Mutating a minibinder against the UPF0125 protein C8261_03070

The target is the UPF0125 protein C8261_03070 from Pseudomonadota, possibly just one domain of it: MRVGVAYADGGRQVWLRVDVADGATALDAIERSGLLDMYPTIDLETQKVGVFGKVVQLDTALQPGDRVEVYRAIICDPTQVPRRDSDDED

The starting design is a 90-residue minibinder: SLFRERARRILDELIERFERELKELVKQGASQEEIMKKIRERMDEIEELAEELGFKEFTFKFVLEMKDPDKGEPYIREIEVLIRVKEQNQ

Structure prediction before any mutation:
């Protein structure tokens, strides 16, 4: 079956489309896509993954046409106040 | 404008050259790791040139025919990239 794997890295958005076995998991798709080879700093123990905007477990079975999204790590900002990030807005 | 059309052609020619390079690496038996690392390097080069030519946003795709080591049958891998060049008001 054909699935997608997506990742956003700064000003880049990458979409990898690959064929996986029927019943493949989110982890299977991520590994087969080559995303971890492109971005070796991705750590799936700390970074969440989602399907259609919902966080899922790595062992979640996929459907044909699903898109697995790997979210960036939550490391960048120690403050939690609602404000505009100066790096993005300035 | 004629400048923008020529700039786009310059980028397209670079991307076409990189796609041929990647296809040759696959034919030579390069590993998934080698291919994906090379793609990331080429994304950096494309972004640099797009910034130099004044693009703010650019999308491109590589289409590679890979062999499934488990099945021995070819499959098509598609890598689509959206680059948003950081705004530089110079």
């Amino acid at each position: 079956m054909r699935v997608g794997v997506a990742y956003a890295d700064g000003g880049r958005q990458v979409w990898l489309r690959v064929d996986v076995a029927d019943g493949a998991t989110a982890l299977d798709a991520i590994e087969r896509s080559g995303l971890l080879d492109m971005y070796p700093t991705i750590d799936l123990e700390t970074q969440k993954v989602g399907v259609f905007g919902k966080v899922v477990q790595l062992d979640t079975a996929l459907q044909p046409g699903d898109r697995v999204e790997v979210y960036r790590a939550i490391i960048c900002d120690p403050t939690q106040v609602p404000r505009r990030d100066s790096d993005d807005e300035d | 404008s004629l400048f923008r059309e020529r700039a786009r052609r310059i980028l397209d020619e670079l991307i076409e050259r990189f796609e041929r390079e990647l296809k040759e690496l696959v034919k030579q038996g390069a590993s998934q790791e080698e291919i994906m690392k090379k793609i990331r390097e080429r994304m950096d080069e494309i972004e640099e040139l797009a910034e130099e030519l004044g693009f703010k946003e650019f999308t491109f795709k590589f289409v590679l025919e890979m062999k499934d080591p488990d099945k021995g049958e070819p499959y098509i891998r598609e890598i689509e990239v959206l680059i948003r060049v950081k705004e530089q008001n110079q």

All structures and binding effects here are computed estimates, and it would take experiments to confirm them.

The first design carried E33Y, and the consequence for complex formation was a large predicted loss against the starting design, our initial baseline. E33 sat on the binder's second helix, resting against the target's D37. With tyrosine there, the binder could not be placed on the target with any confidence, so there were no new contacts to inspect. A rigid aromatic ring may have been hard to fit beside the aspartate, where a flexible glutamate could adjust.

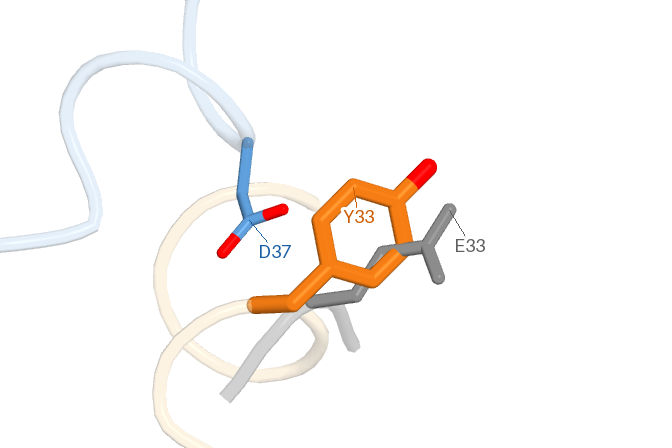
E33Y near the target's D37, with the variant laid onto the earlier design's pose, the old side chain in gray, the new one in orange and the target in blue. Dashes in these pictures mark polar contacts in a single prediction; the text goes by what most predictions agree on, which may be fewer bonds.

With E47Q, the modelled complex seemed much more loosely bound. E47, farther along the same helix, had formed a salt bridge with the target's R12. Glutamine still reached R12, but offered only a neutral hydrogen bond. Elsewhere, the binder's M43 lost touch with R12, and its I76 lost a backbone hydrogen bond to the target's R2. Glutamate and glutamine are nearly the same shape, so the likely lesson was that the negative charge itself mattered opposite this arginine.

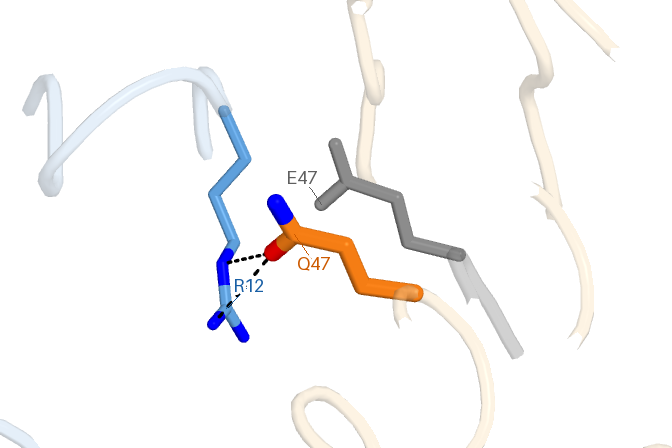
A close-up of E47Q with the target's R12.

In the D44P variant, the predicted interaction with the target was greatly weakened. D44 lay one helical turn from E47 and made its own salt bridge to the target's R12. The proline version had no dependable docked structure. Proline removes the charge and also lacks the backbone NH that a helix needs for its hydrogen bonds, so either a lost ion pair or a distorted helix could have been responsible.

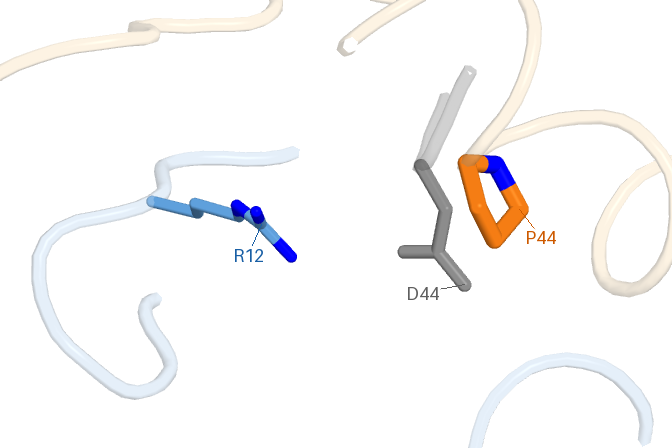
A close-up of D44P with the target's R12.

A quick pass on D68E suggested that it badly hurt predicted binding. D68, on the binder's first strand, had paired with the target's R32 in a salt bridge. Glutamate keeps that charge and adds just one methylene group, yet the variant's position on the target was left uncertain. Perhaps the pairing depended on the short reach of aspartate, or the longer side chain disturbed its neighbours in the binder.

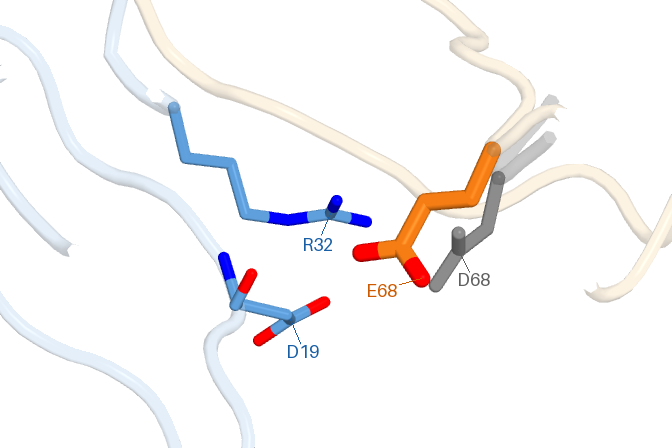
D68E with the target's D19 and R32, shown with the variant laid onto the earlier design's pose.

The V81L variant of the binder lost a great deal of predicted affinity. V81 belonged to the second strand, which paired backbone to backbone with a strand of the target, and it only grazed the target's Q13 and V14. No trustworthy binding arrangement emerged with leucine. Such faint contacts did not account for so large a drop, though valine's branching close to the backbone suits a strand, and the longer leucine may have crowded the pairing.

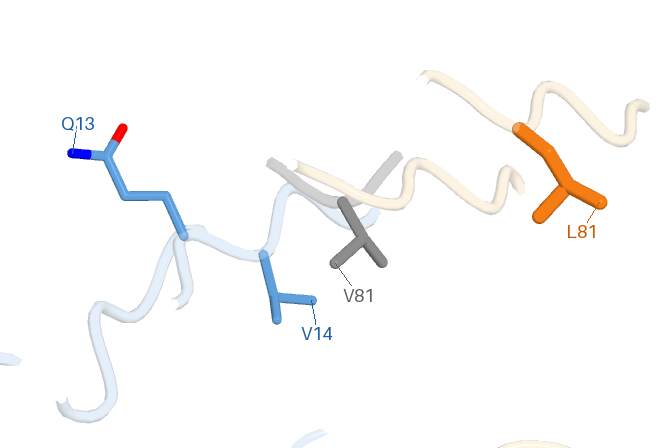
V81L with the target's Q13 and V14, shown with the variant laid onto the earlier design's pose.

Next came E80A, and its effect on complex formation was a large predicted loss. E80, on the same strand, had hydrogen-bonded through its backbone to the target's W15 and leaned against that residue. Alanine kept both interactions. Farther away, the binder's M43 picked up a contact with the target's V14, while its Q32 lost a hydrogen bond to the backbone of the target's E31. These shifts did not clearly explain the result. Alanine may simply have covered less of the tryptophan or supported the strand less well.

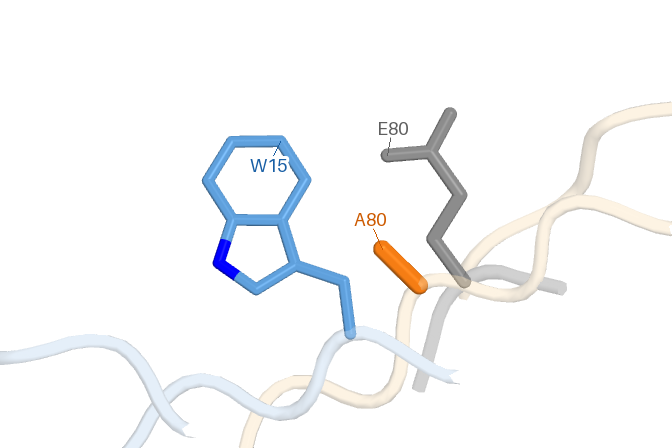
A close-up of E80A with the target's W15.

With I39A, the modelled complex seemed more tightly bound, and this design became the baseline. I39, on the second helix, had pressed against the target's M38, whereas alanine hardly reached it. Less contact is not an obvious route to a gain. One possibility is that isoleucine was a little too bulky beside a methionine that the binder's M36, R40 and M43 also touched. Alanine is also a better helix former, which could have steadied this stretch.

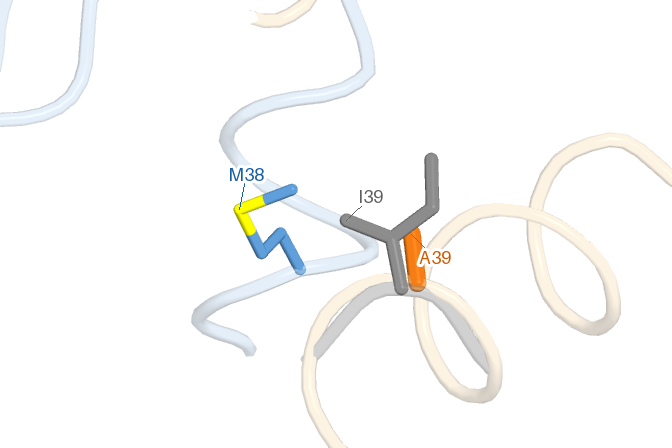
A close-up of I39A with the target's M38.

In the I35V variant, built on that new baseline, the predicted interaction was weakened. Position 35 was also on the second helix, but neither isoleucine nor valine made lasting contact with the target, so the interface offered no direct explanation. Losing a methyl group may have loosened the binder's own packing. The baseline kept I35.

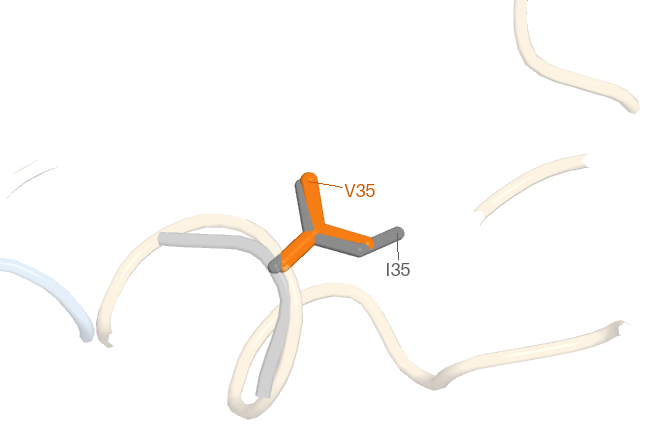
A close-up of I35V, with no target residue near enough to draw.

On a quick pass, K37R looked neutral for predicted binding. The binder's K37, on the second helix, had only brushed the target's D37, and arginine made no consistent contact at all. Opposite charges nearby might suggest a salt bridge, but neither side chain formed one. Exchanging one long, positive residue for another at the fringe apparently mattered little, and the mutation was not kept.

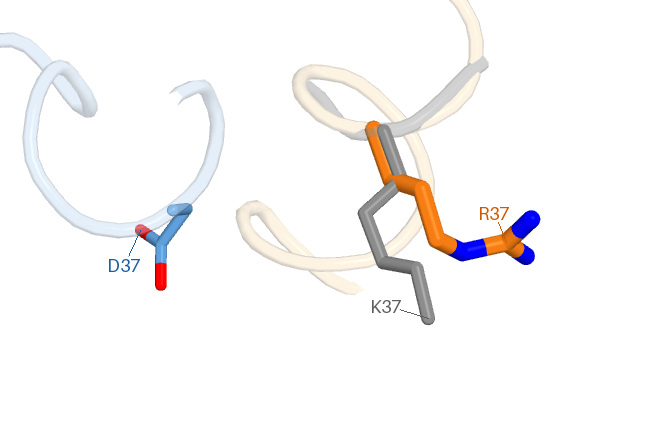
A close-up of the binder's K37R mutation with the target's D37.

The Q28R variant kept about the same predicted affinity. Position 28 lay on the binder's first helix, and neither residue engaged the target in a sustained way. A contact between the binder's Y75 and the target's R32 disappeared without an evident cost. The added charge seemed to be tolerated this far from the interface, and the baseline stayed as it was.

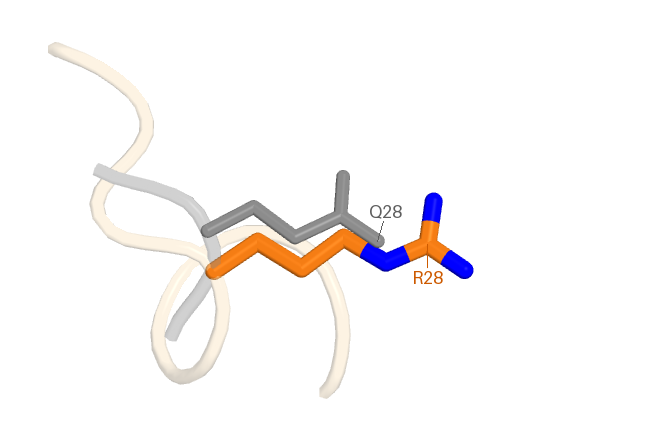
A close-up of Q28R, with no target residue near enough to draw.

For K67I+R77L+Q88P, the consequence for complex formation was a predicted gain, and all three mutations joined I39A in the baseline. Only position 77, on the second strand, touched the target consistently. Arginine there had lain against the target's V18 and hydrogen-bonded to the backbone of its R32 and S33. Leucine gave those up and settled against S33.

A compact, neutral side chain may have fitted better in a neighbourhood that already held the target's R17 and R32. However, K67I put a strand-friendly residue into the binder's first strand, and Q88P may have stiffened the loop near its end. Either could have helped without contacting the target, so no single mutation could be given the credit.

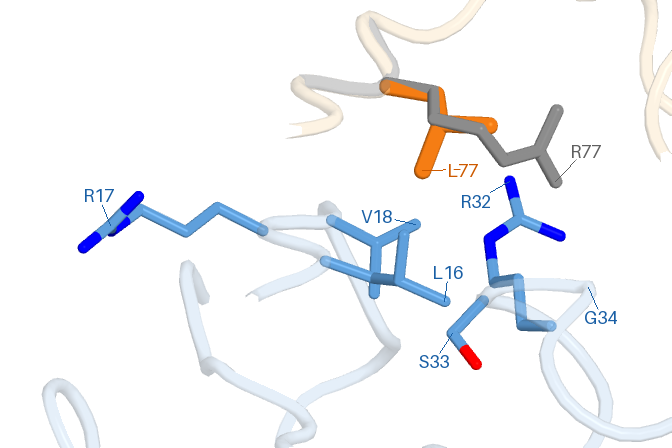
A close-up of R77L with the target's L16, R17, V18, R32, S33 and G34.

With K37R tried again on this updated baseline, the modelled complex seemed about as tightly bound as before. This time lysine and arginine both skimmed the target's D37, still without a salt bridge. The same result in two backgrounds suggested that this position had little preference between the two. Lysine stayed.

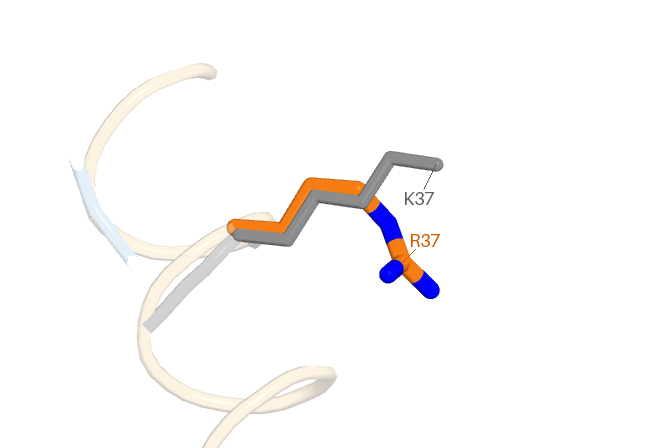
A close-up of K37R in the updated baseline, with no target residue drawn.

In the Q32N+L49R+E65I variant, the predicted interaction was severely weakened, and no reliable complex was obtained. The binder's Q32, on the second helix, had hydrogen-bonded to the target's D37 and to the backbone of its E31, while lying against its G34. Asparagine has the same amide on a shorter arm and may have fallen short of those partners. L49 on the second helix and E65 on the first strand had no regular contact with the target, but changing them, especially from leucine to a charged arginine, could have upset the binder's fold. The three effects could not be separated.

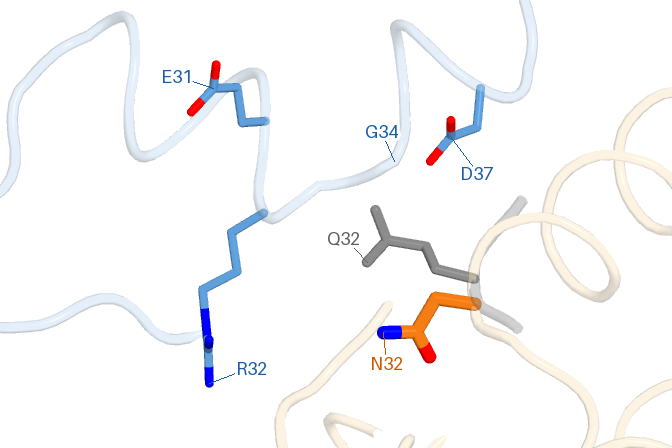
Q32N with the target's E31, R32, G34 and D37, shown with the variant laid onto the earlier design's pose.

A quick pass on L25M+E33K+E65I pointed to serious harm to predicted binding, with the docking left unresolved. Of the three original residues, only E33 had steadily touched the target, at D37. L25 on the first helix and E65 on the first strand had not. Lysine might have been expected to pair well with the target's aspartate, but no benefit showed in this combination. The earlier E33Y result made position 33 a suspect, although E65I had now also appeared in two designs that fared poorly.

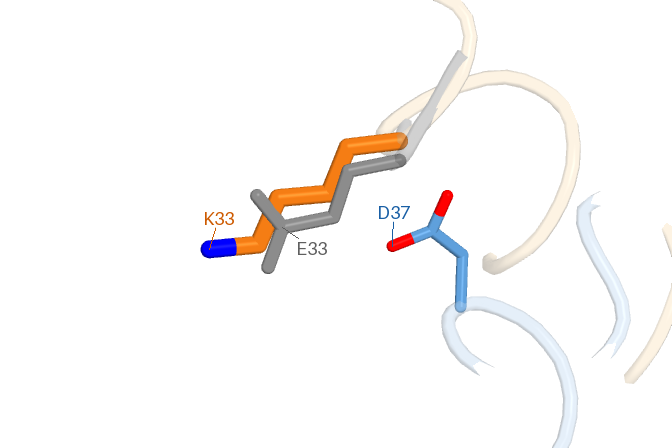
E33K with the target's D37, shown with the variant laid onto the earlier design's pose.

The E33F+L77F+E78R variant lost much of its predicted affinity and had no well-defined position on the target. E78, on the second strand, had made a backbone hydrogen bond, close side-chain contact and a salt bridge with the target's R17. Arginine would set one positive charge against another there. Meanwhile, E33F again put a ring beside the target's D37, and L77F enlarged the residue lying against its S33. Any of these could have contributed.

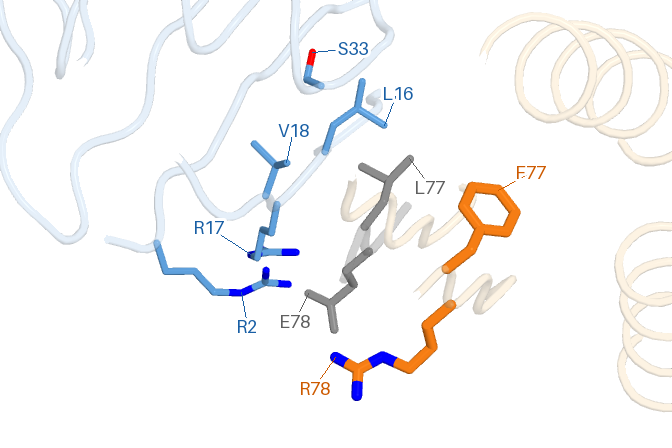
E78R and L77F with the target's R2, L16, R17, V18 and S33, shown with the variant laid onto the earlier design's pose.

For L77F+L82I+R84V, the effect on complex formation was a large predicted loss, again without a credible bound structure. All three sat on the binder's second strand. L77 had touched the target's S33, L82 had leaned on its W15 and bonded to the backbone of its Q13, and R84 had bonded to the backbone of its G11. Isoleucine and valine usually suit strands and can make the same backbone bonds, so side-chain fit was a more plausible cause. L77F was shared with the previous design, but was never tested alone.

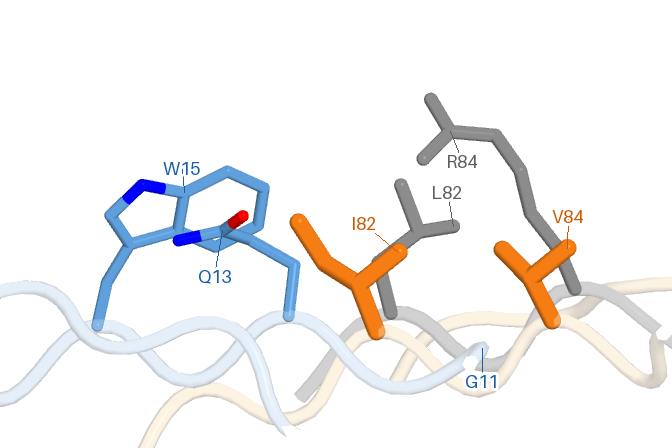
L82I and R84V with the target's G11, Q13 and W15, shown with the variant laid onto the earlier design's pose.

With R40L+E78K+E80Q, the complex was predicted to be far more loosely bound, and its geometry was uncertain. The binder's R40, on the second helix, had lain against the target's M38 and Y39 and hydrogen-bonded to the backbone of M38. Leucine would relieve its closeness to the like-charged R12 of the target, but could not supply that side-chain bond. In this baseline, E78 and E80 both formed salt bridges with the target's R17, so reversing one charge and neutralizing the other probably added to the cost.

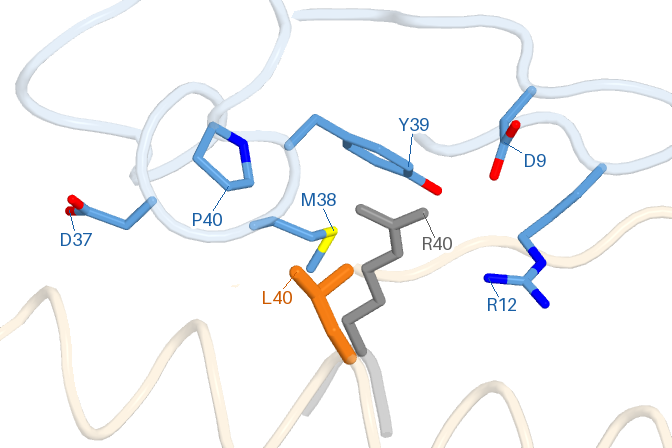
R40L with the target's D9, R12, D37, M38, Y39 and P40, shown with the variant laid onto the earlier design's pose.

In the R40W variant, the predicted interaction was greatly weakened, and the binder docked in a different way. Instead of meeting the target's M38 and Y39 as arginine had, tryptophan lay against its G4, W15 and R67. The broad ring presumably could not reproduce the slender reach and hydrogen bond of arginine at the original site. Its new contacts belonged to a less favourable arrangement, and R40 stayed.

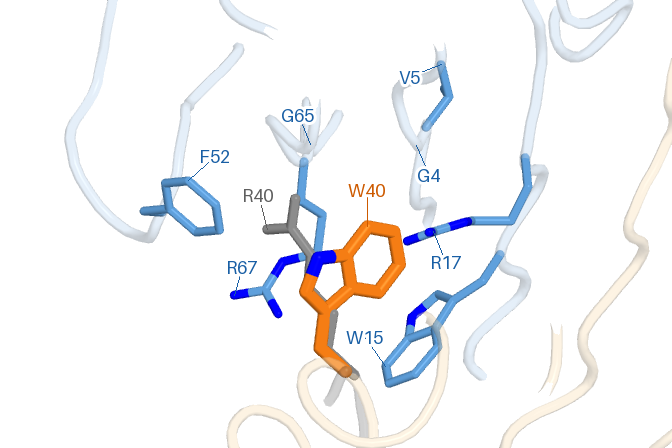
R40W with the target's G4, V5, W15, R17, F52, G65 and R67, shown with the old binder laid onto the new pose.

The best design overall was I39A+K67I+R77L+Q88P, which had a confidently modelled interface and was predicted to bind far better than the starting design: SLFRERARRILDELIERFERELKELVKQGASQEEIMKKARERMDEIEELAEELGFKEFTFKFVLEMIDPDKGEPYILEIEVLIRVKEPNQ

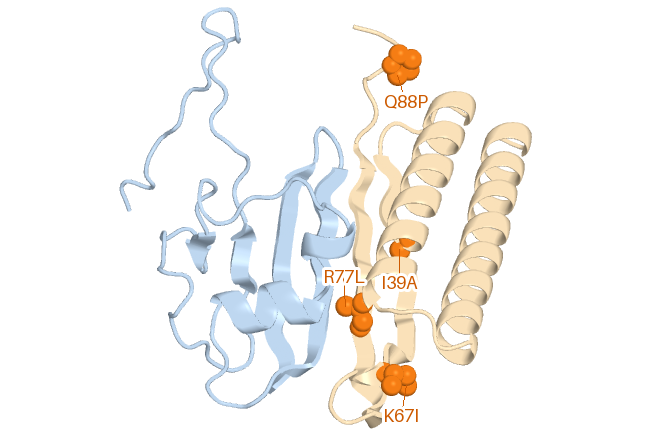
The whole final complex, with the target in pale blue, the binder in pale orange and the side chains that differ from the start as orange spheres.

For this target, the predictions favored a binder that paired a strand with the target's own and laid a helix beside it. The binder's I76, E78, E80, L82 and R84 made the backbone hydrogen bonds, to the target's R2, R17, W15, Q13 and G11 respectively. Side chains on that strand mattered too, with glutamate preferred to alanine at 80 and valine to leucine at 81. Leucine at 77 was part of the best combination, while Y75 and I79 added contact with the target's V18 and L16.

The predictions also favored acidic residues facing the target's arginines: D44 and E47 for R12, D68 for R32, and E78 and E80 for R17. Along the binder's helix, they favored keeping the polar Q32 and E33 by the target's D37, and surrounding its M38 with the flexible M36, R40 and M43 and a small alanine at 39. The changes to avoid, on these computed results, were removing or reversing those negative charges, lengthening D68, putting proline at 44, trimming I35, and placing aromatic rings at 33 or 40, and possibly at 77.